# A helical minibinder on the strand surface of IF-3

The surface covered on bacterial translation initiation factor IF-3 was a patch of β-strands and their adjoining loops. Leucine, isoleucine and valine side chains made much of it nonpolar, with polar and charged groups alongside. A 63-residue minibinder lay against it with two helices.

Target sequence: MKYISNRRNQGDLVNDRIRFKEVLVIGPEGEQLGILTRDEALTRAESYELDLLCVSPNANPPVCKILDYGRYRYEQQKRAREAKKRQHVTQVKSLRLSPVIEEHDFNTKLRHARKWLESGHKVKVDMRFRGRMMTRVEVGRKTMDQFIEDTKDLGSAENRPKLEGNTMSVTISPVKK

Starting binder: GFEDMSLEELEAMLAKLQRQERLITNIIKKGGLDPEIARDVAAILPSTQRQIVEVKRELREFQ

Folding the sequences together gives this model.
């Protein structure tokens, strides 16, 4: 990213790009070279026919490692490619159930929850009790328990359903990664 | 080896090692390093401490 020189999001600090007066140096096999001046560190990396990479510029003194930078860059690019390819941002998907939900609507919401759990997402299930429905908390708990049971092959409730105020809620975490 | 150093060289080496021990300790205490790098840095501290003991032993020969 050298074309944006004023952003400090350029490439790694390697070899001549390292401008710190002193650095803590780790050898290529983990050798403990200790605190060296910049010039001593660069000379030591040359003696191994390797590069000096600053791995922690914000430490005091900064931490550098002697390594093959070409190999390091290749492996970092490989890791980034694989992470991007397998990137699944775990999300919390929300559902609302009525305490007296009918079977067809229950099954529709159940299918959505199962799909989200298969994809690695959490499912938060909310049930709101309004007015007279507060006398039906036991019915709502049975409905919630059935929803948890019907997803247990794909997910696990993080806790028992909790009634806080007029809303009962539970979060179901996927068991399949 | 340290046994071949003059009194002045040993005193300079001890000061250098003690400074290194302090700086490494501060890096470890602050944290925030990649776990692999943190392990490598932490490994330097016992080596530094052993060298301090050895230099102090050699300094006693000049008493």
């Amino acid at each position: 990213m050298k074309y944006i020189s004023n952003r400090r999001n350029q490439g790694d600090l390697v070899n001549d790009r390292i401008r710190f007066k002193e650095v803590l140096v780790i050898g290529p096999e983990g050798e403990q070279l200790g605190i060296l001046t910049r010039d001593e560190a660069l000379t030591r990396a040359e003696s191994y026919e390797l590069d000096l990479l600053c791995v922690s510029p914000n430490a005091n003194p900064p931490v550098c490692k002697i390594l093959d930078y070409g190999r390091y860059r290749y492996e970092q690019q490989k890791r980034a490619r694989e992470a991007k390819k397998r990137q699944h941002v775990t999300q919390v998907k929300s559902l609302r159930l009525s305490p007296v939900i009918e079977e067809h609507d229950f099954n529709t919401k159940l299918r959505h929850a199962r799909k989200w759990l298969e994809s690695g997402h959490k499912v938060k299930v909310d049930m709101r009790f309004r007015g007279r429905m507060m006398t039906r908390v036991e019915v709502g708990r049975k409905t919630m328990d059935q929803f948890i049971e019907d997803t247990k092959d794909l997910g696990s409730a993080e806790n028992r359903p909790k009634l806080e105020g007029n809303t009962m809620s539970v979060t179901i975490s996927p068991v399949k990664k | 080896g340290f046994e071949d150093m003059s009194l002045e060289e040993l005193e300079a080496m001890l000061a250098k090692l003690q400074r290194q021990e302090r700086l490494i300790t501060n890096i470890i205490k602050k944290g925030g390093l990649d776990p692999e790098i943190a392990r490598d840095v932490a490994a330097i501290l016992p080596s530094t401490q052993r060298q301090i003991v050895e230099v102090k032993r050699e300094l006693r020969e000049f008493q």

All structures and binding outcomes here were computed, and none was measured. Each candidate made replacements in the working design, meaning the best binder up to that point.

## Charged contacts and their nonpolar neighbors

R19H+D40A+S47A was predicted to bind far worse than the start. Binder R19 and D40 had formed salt bridges with target E22 and K65, respectively, while binder S47 only grazed target Q32. Alanine and a mostly neutral histidine would be poor partners for those charges, but no reliable complex emerged to show what mattered.

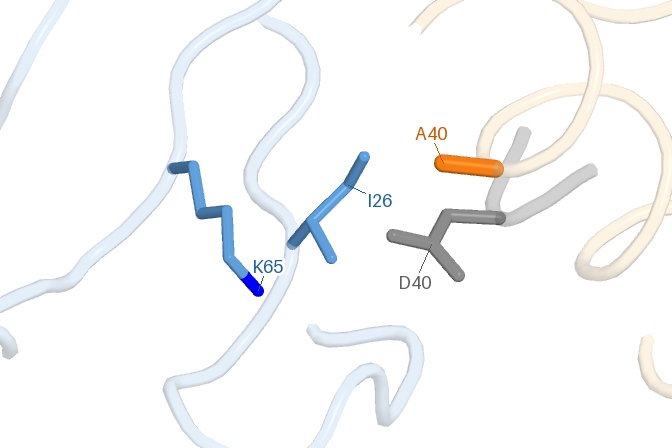
D40A is shown with the old side chain in gray, the new one in orange, and target I26 and K65 in blue. Only one of the repeated predictions is pictured each time, with dashes for its possible hydrogen bonds; the text follows the consensus of the predictions, so the two can differ.

Q20S+I24H+D40L+I44V was computed to be strongly unfavorable. Binder Q20 had hydrogen-bonded to the backbone of target I35, and binder I24 and I44 had rested on target L24. Shorter or more polar side chains may have weakened these contacts, though the binder's new placement was uncertain.

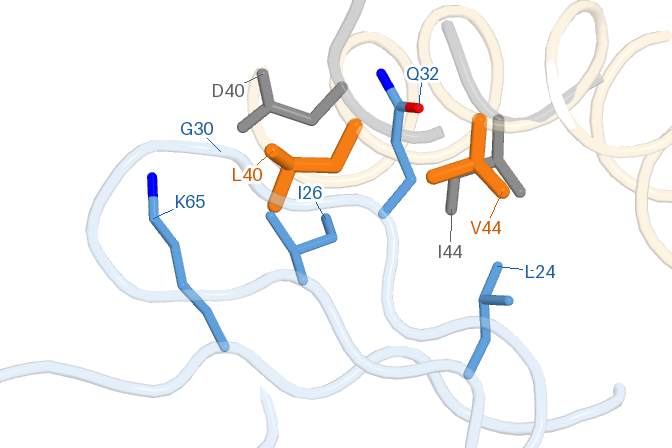
I44V and D40L are overlaid on the earlier pose, near target L24, I26, Q32 and K65.

R19P+I27F+I37M+D40P was predicted to be very harmful and gave no dependable binding mode. Binder I27 had met target A59 and N60, and binder I37 had met target V55. The prolines were plausible culprits, since each removed a salt-bridging charge and put a residue with no backbone NH into a helix.

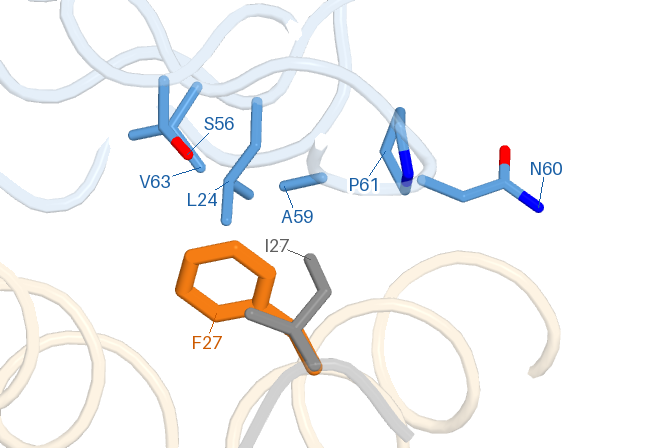
I27F is superimposed on the earlier pose, beside target A59, N60 and P61.

For S6T+I44Q, the computed effect was strongly unfavorable. Binder S6 had no lasting contact with the target, whereas binder I44 had lain against target L24 and Q32. Lost nonpolar packing was one possible cause, but the complex was too uncertain to confirm it.

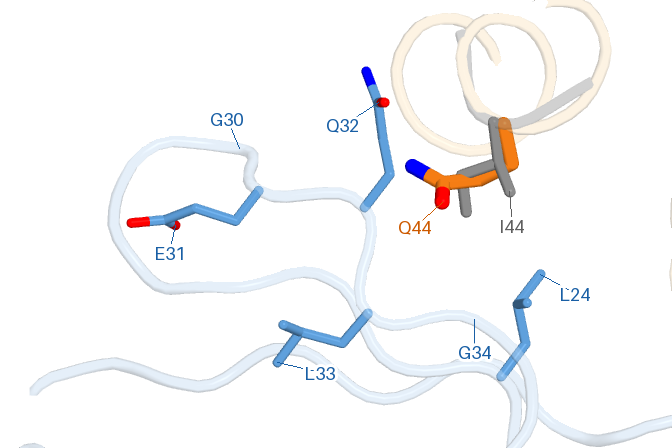
I44Q is laid onto the earlier pose, near target L24, Q32 and G34.

G1S+I44Q was also predicted to bind far worse, again without a settled placement. Binder G1 had not engaged the target, so suspicion fell on the shared glutamine, at least among these neighboring residues.

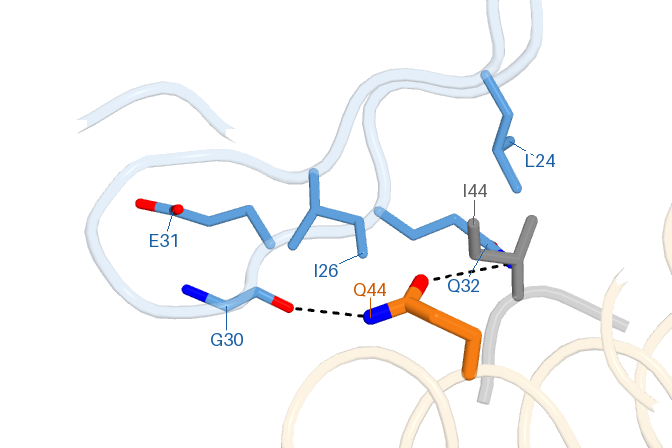
I44Q appears with target L24, I26 and Q32.

Q20Y+L23W+L33H+V41F was predicted to be very harmful. Binder Q20 and L23 had touched target I35, binder V41 had sat against target L24 and V63, and binder L33 had brushed target S56. No convincing fit remained, perhaps because aromatic rings crowded the interface.

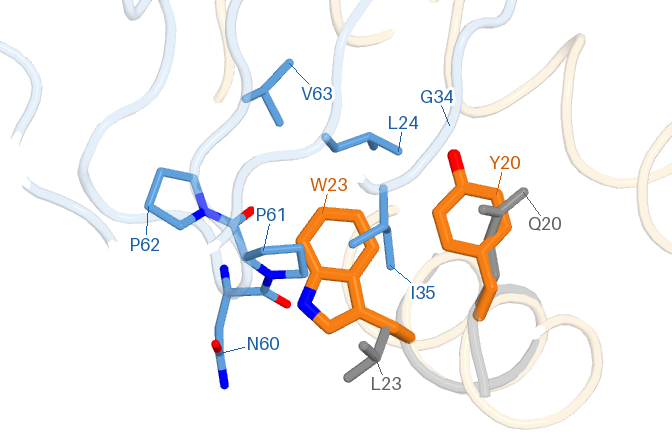
Q20Y and L23W are overlaid on the earlier pose, around target I35 and P61.

With L23V+I24F+S47D, the binder was predicted to bind worse. It shifted, bringing its V23 onto target L24 and its F24 across target L24, I26 and Q32, while its D47 found no steady partner. Binder R19 lost its salt bridge, and binder Q20 moved its hydrogen bond from target I35 to target Q32. The new packing apparently did not repay these changes.

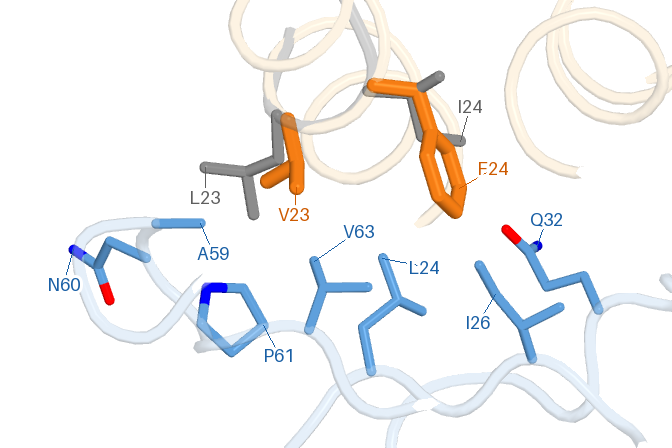
L23V and I24F are shown near target L24, I26 and Q32, with the old binder laid onto the new pose.

## The second helix and the strand backbone

L33I+D40I was computed to be strongly unfavorable, with no trustworthy placement. Binder L33 had made little contact, but binder D40 had both touched target I26 and paired with target K65. Isoleucine gave up that charge, and its branching near the backbone may have fitted poorly.

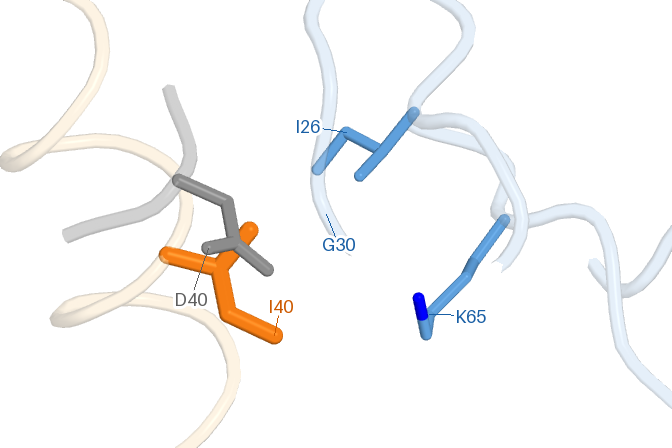
D40I appears beside target I26, G30 and K65.

K30G+I44H+S47N was predicted to bind far worse, so the start remained the working design. Binder K30 and S47 had only skimmed target N58 and Q32, making the packing of binder I44 the most substantial contact at stake. The new contacts could not be assigned reliably.

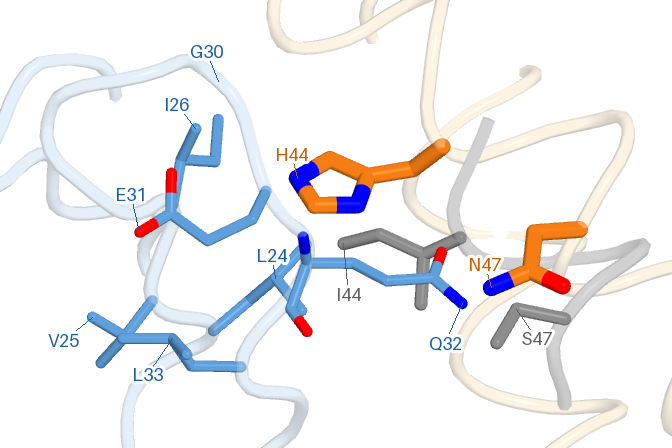
I44H and S47N are drawn with target L24, I26 and Q32.

D40L+I44Q+S47T+Q49R was predicted to be helpful and became the working design. Binder L40 kept contact with target I26 but gave up the salt bridge. Binder Q44 still lay against target L24 and Q32, and it now hydrogen-bonded to the backbone of target V25 and G34. Binder T47 added a hydrogen bond to target Q32, while binder R49 made no steady contact.

Glutamine can pack with its methylene groups while its amide donates and accepts hydrogen bonds, which suits exposed backbone beside a nonpolar patch. Yet I44Q and D40L had both appeared in much poorer candidates. Their value probably depended on their neighbors, and no single replacement could take the credit.

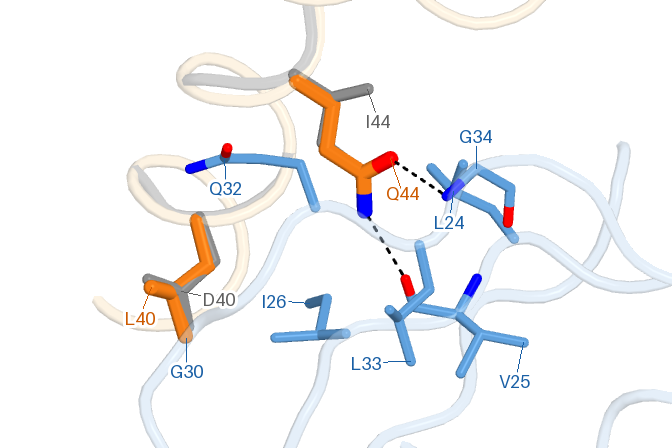
I44Q and D40L are shown with target L24, V25, I26, Q32 and G34.

G1S+P46R+V53E was computed to be favorable and was carried forward. None of these positions steadily touched the target before or after. Elsewhere, binder I27 exchanged target N60 for target L24 and V63, and binder K30 hydrogen-bonded to the backbone of target N58. Removing a helical proline may have helped indirectly, but the contacts did not establish a cause.

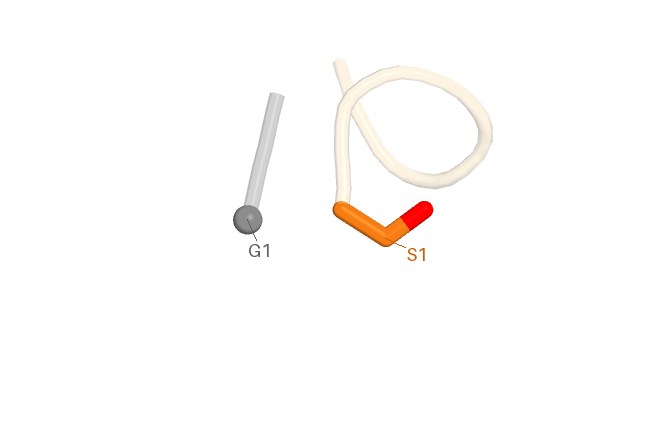
G1S is shown with no target residue close enough to draw.

L40D+T47I was predicted to be harmful. Binder D40 recovered the salt bridge to target K65, but binder I47 could only rest against target Q32, where threonine had hydrogen-bonded. The backbone of binder A43 also lost its bond to that glutamine. The restored charge pair apparently could not compensate.

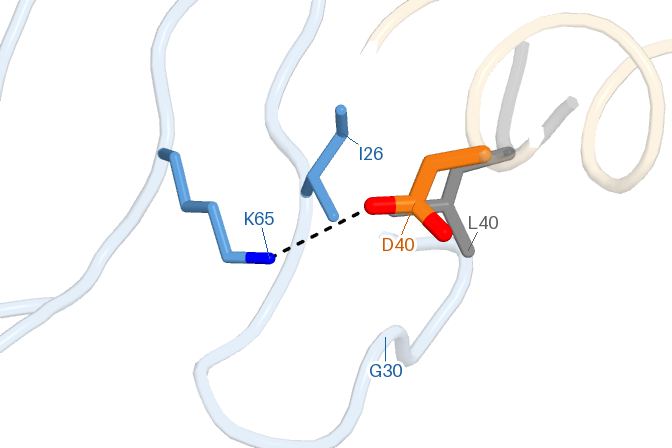
L40D is drawn near target I26, G30 and K65.

For L33F+A43V+Q44T, predicted binding was far worse. Binder F33 gained packing against target S56 and A59, but binder T44 lacked the glutamine's bonds to the target backbone, probably because it was too short. Binder V43 scarcely reached target Q32, and the hydrogen bonds to that residue from binder positions 43 and 47 disappeared.

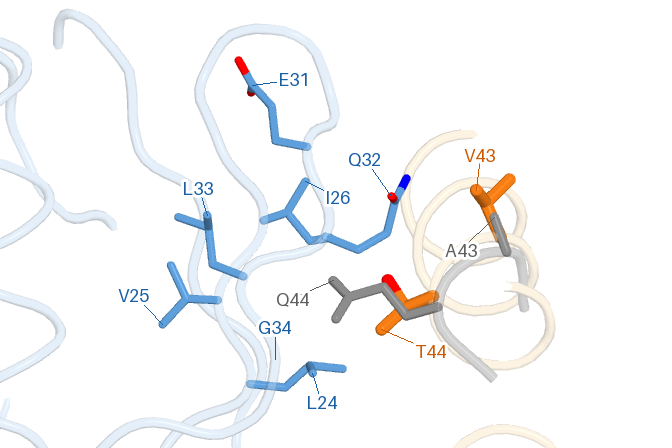
Q44T and A43V appear with target V25, Q32 and G34.

## The target loop and the adjoining strands

K29R+K30G was predicted to bind better and joined the working design. Neither new residue made steady contact. The bond from binder K30 to the backbone of target N58 was lost, while binder N26 gained one to the backbone of target N60. Glycine may have let the helix end adjust in this setting, although K30G had also been part of a much poorer candidate and was never tested alone.

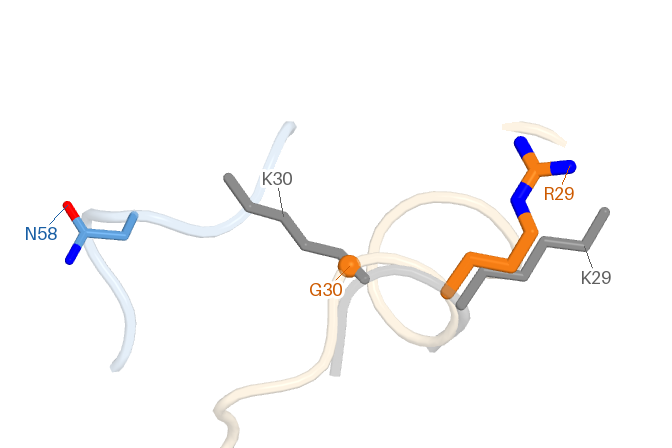
K30G and K29R are shown near target N58.

Q44F+T47S was computed to be unfavorable. Binder F44 spread over target L24, I26, E31 and Q32, but its ring could not replace the amide's backbone bonds. Binder S47 hardly touched target Q32, and binder Q20 and N26 lost their hydrogen bonds too. Broader packing seemed a poor exchange for these polar contacts.

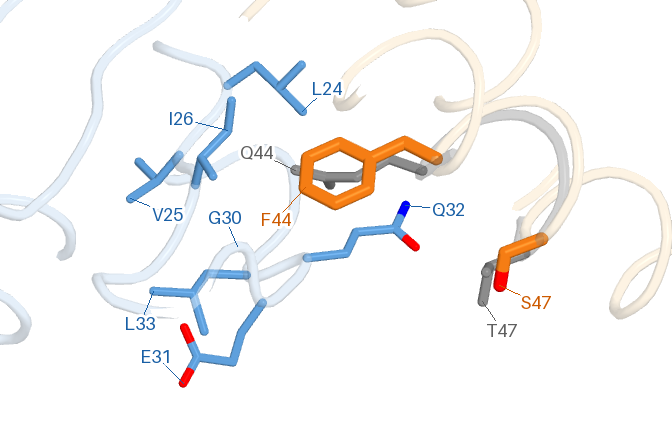
Q44F and T47S are drawn with target L24, I26, E31 and Q32.

A15R+Q20D+L40N+Q44F was predicted to be very harmful. Binder D20 still touched target I35 but no longer bonded to its backbone, perhaps because aspartate is shorter and its side chain lacks a donor. Binder N40 put a polar group against target I26, binder F44 again lacked backbone bonds, and binder R15 stayed off the target. Contacts from binder I24, N26 and V41 were also lost.

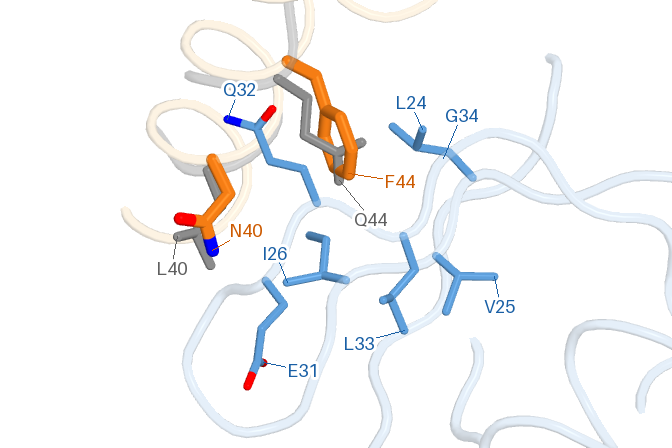
Q44F and L40N appear beside target L24, I26, Q32 and G34.

## The aliphatic patch

The computed effect of I24V+L33Y+I37V was strongly unfavorable. Binder Y33 gained packing against target S56 and A59, but binder V24 nearly lost target L24, and binder V37 kept target V55 while losing target I26. Hydrogen bonds from binder A43 to target Q32 and from binder Q44 to target V25 also went. Trimming the isoleucines may have loosened the fit beyond their own sites.

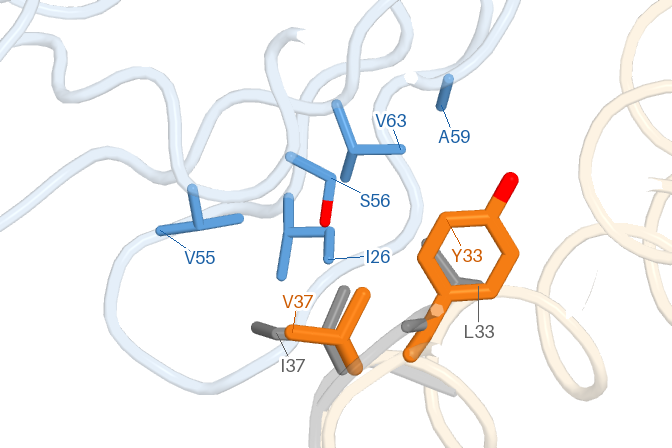
I37V and L33Y are shown with target I26, V55, S56 and A59.

R19N+V41W was predicted to bind far worse and yielded no credible complex. Asparagine removed the charge that had paired with target E22, and tryptophan was probably too large for the space binder V41 had filled against target L24 and V63.

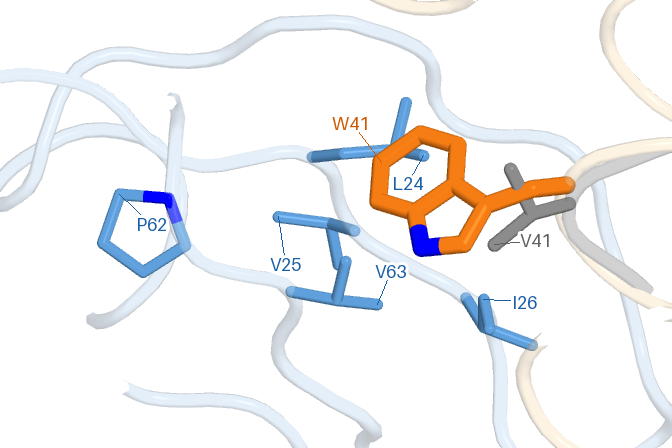
V41W is overlaid on the earlier pose, near target L24, I26 and V63.

L23I+L40E+V41I+T47L was predicted to be very harmful. Binder L23 had rested on target I35 and P61, binder L40 on target I26, and binder V41 on target L24 and V63. The replacements altered shape or charge at these sites and removed the hydroxyl that bonded to target Q32. With the placement uncertain, the cause remained open.

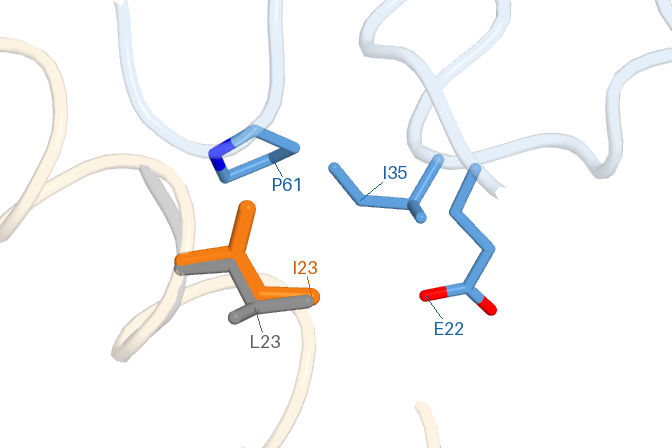
L23I is laid onto the earlier pose, beside target E22, I35 and P61.

## The whole interface

The best design was the one reached with K29R+K30G. It carried G1S+K29R+K30G+D40L+I44Q+P46R+S47T+Q49R+V53E and was predicted to bind far better than the start, with a confidently modelled interface.

Final binder: SFEDMSLEELEAMLAKLQRQERLITNIIRGGGLDPEIARLVAAQLRTTRRQIEEVKRELREFQ

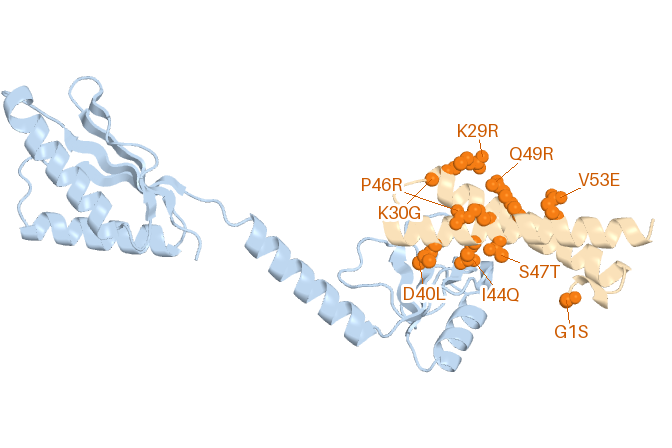
The final complex is shown with the target in pale blue, the binder in pale orange, and side chains that differ from the start as orange spheres.

The predictions favored closely fitting aliphatic side chains over the target's nonpolar patch. Binder L23 covered target I35 and P61, binder I24, I27 and V41 gathered around target L24, and binder I37 and L40 met target I26.

Around that patch, they favored polar groups with the right reach. These were binder R19 for target E22, binder Q20 and N26 for the backbone of target I35 and N60, and binder T47 and the backbone of binder A43 for target Q32. Glutamine at binder position 44 reached the backbone of target V25 and G34, but it was favored only in the company of binder L40, T47 and R49. The salt bridge to target K65 was dispensable in that setting.

The predictions went against candidates that put prolines into the helices, placed aromatic rings in the packed center, shortened its isoleucines, or traded away the hydrogen bonds at binder positions 44 and 47. Because replacements always came in groups, these preferences applied most securely to combinations of residues.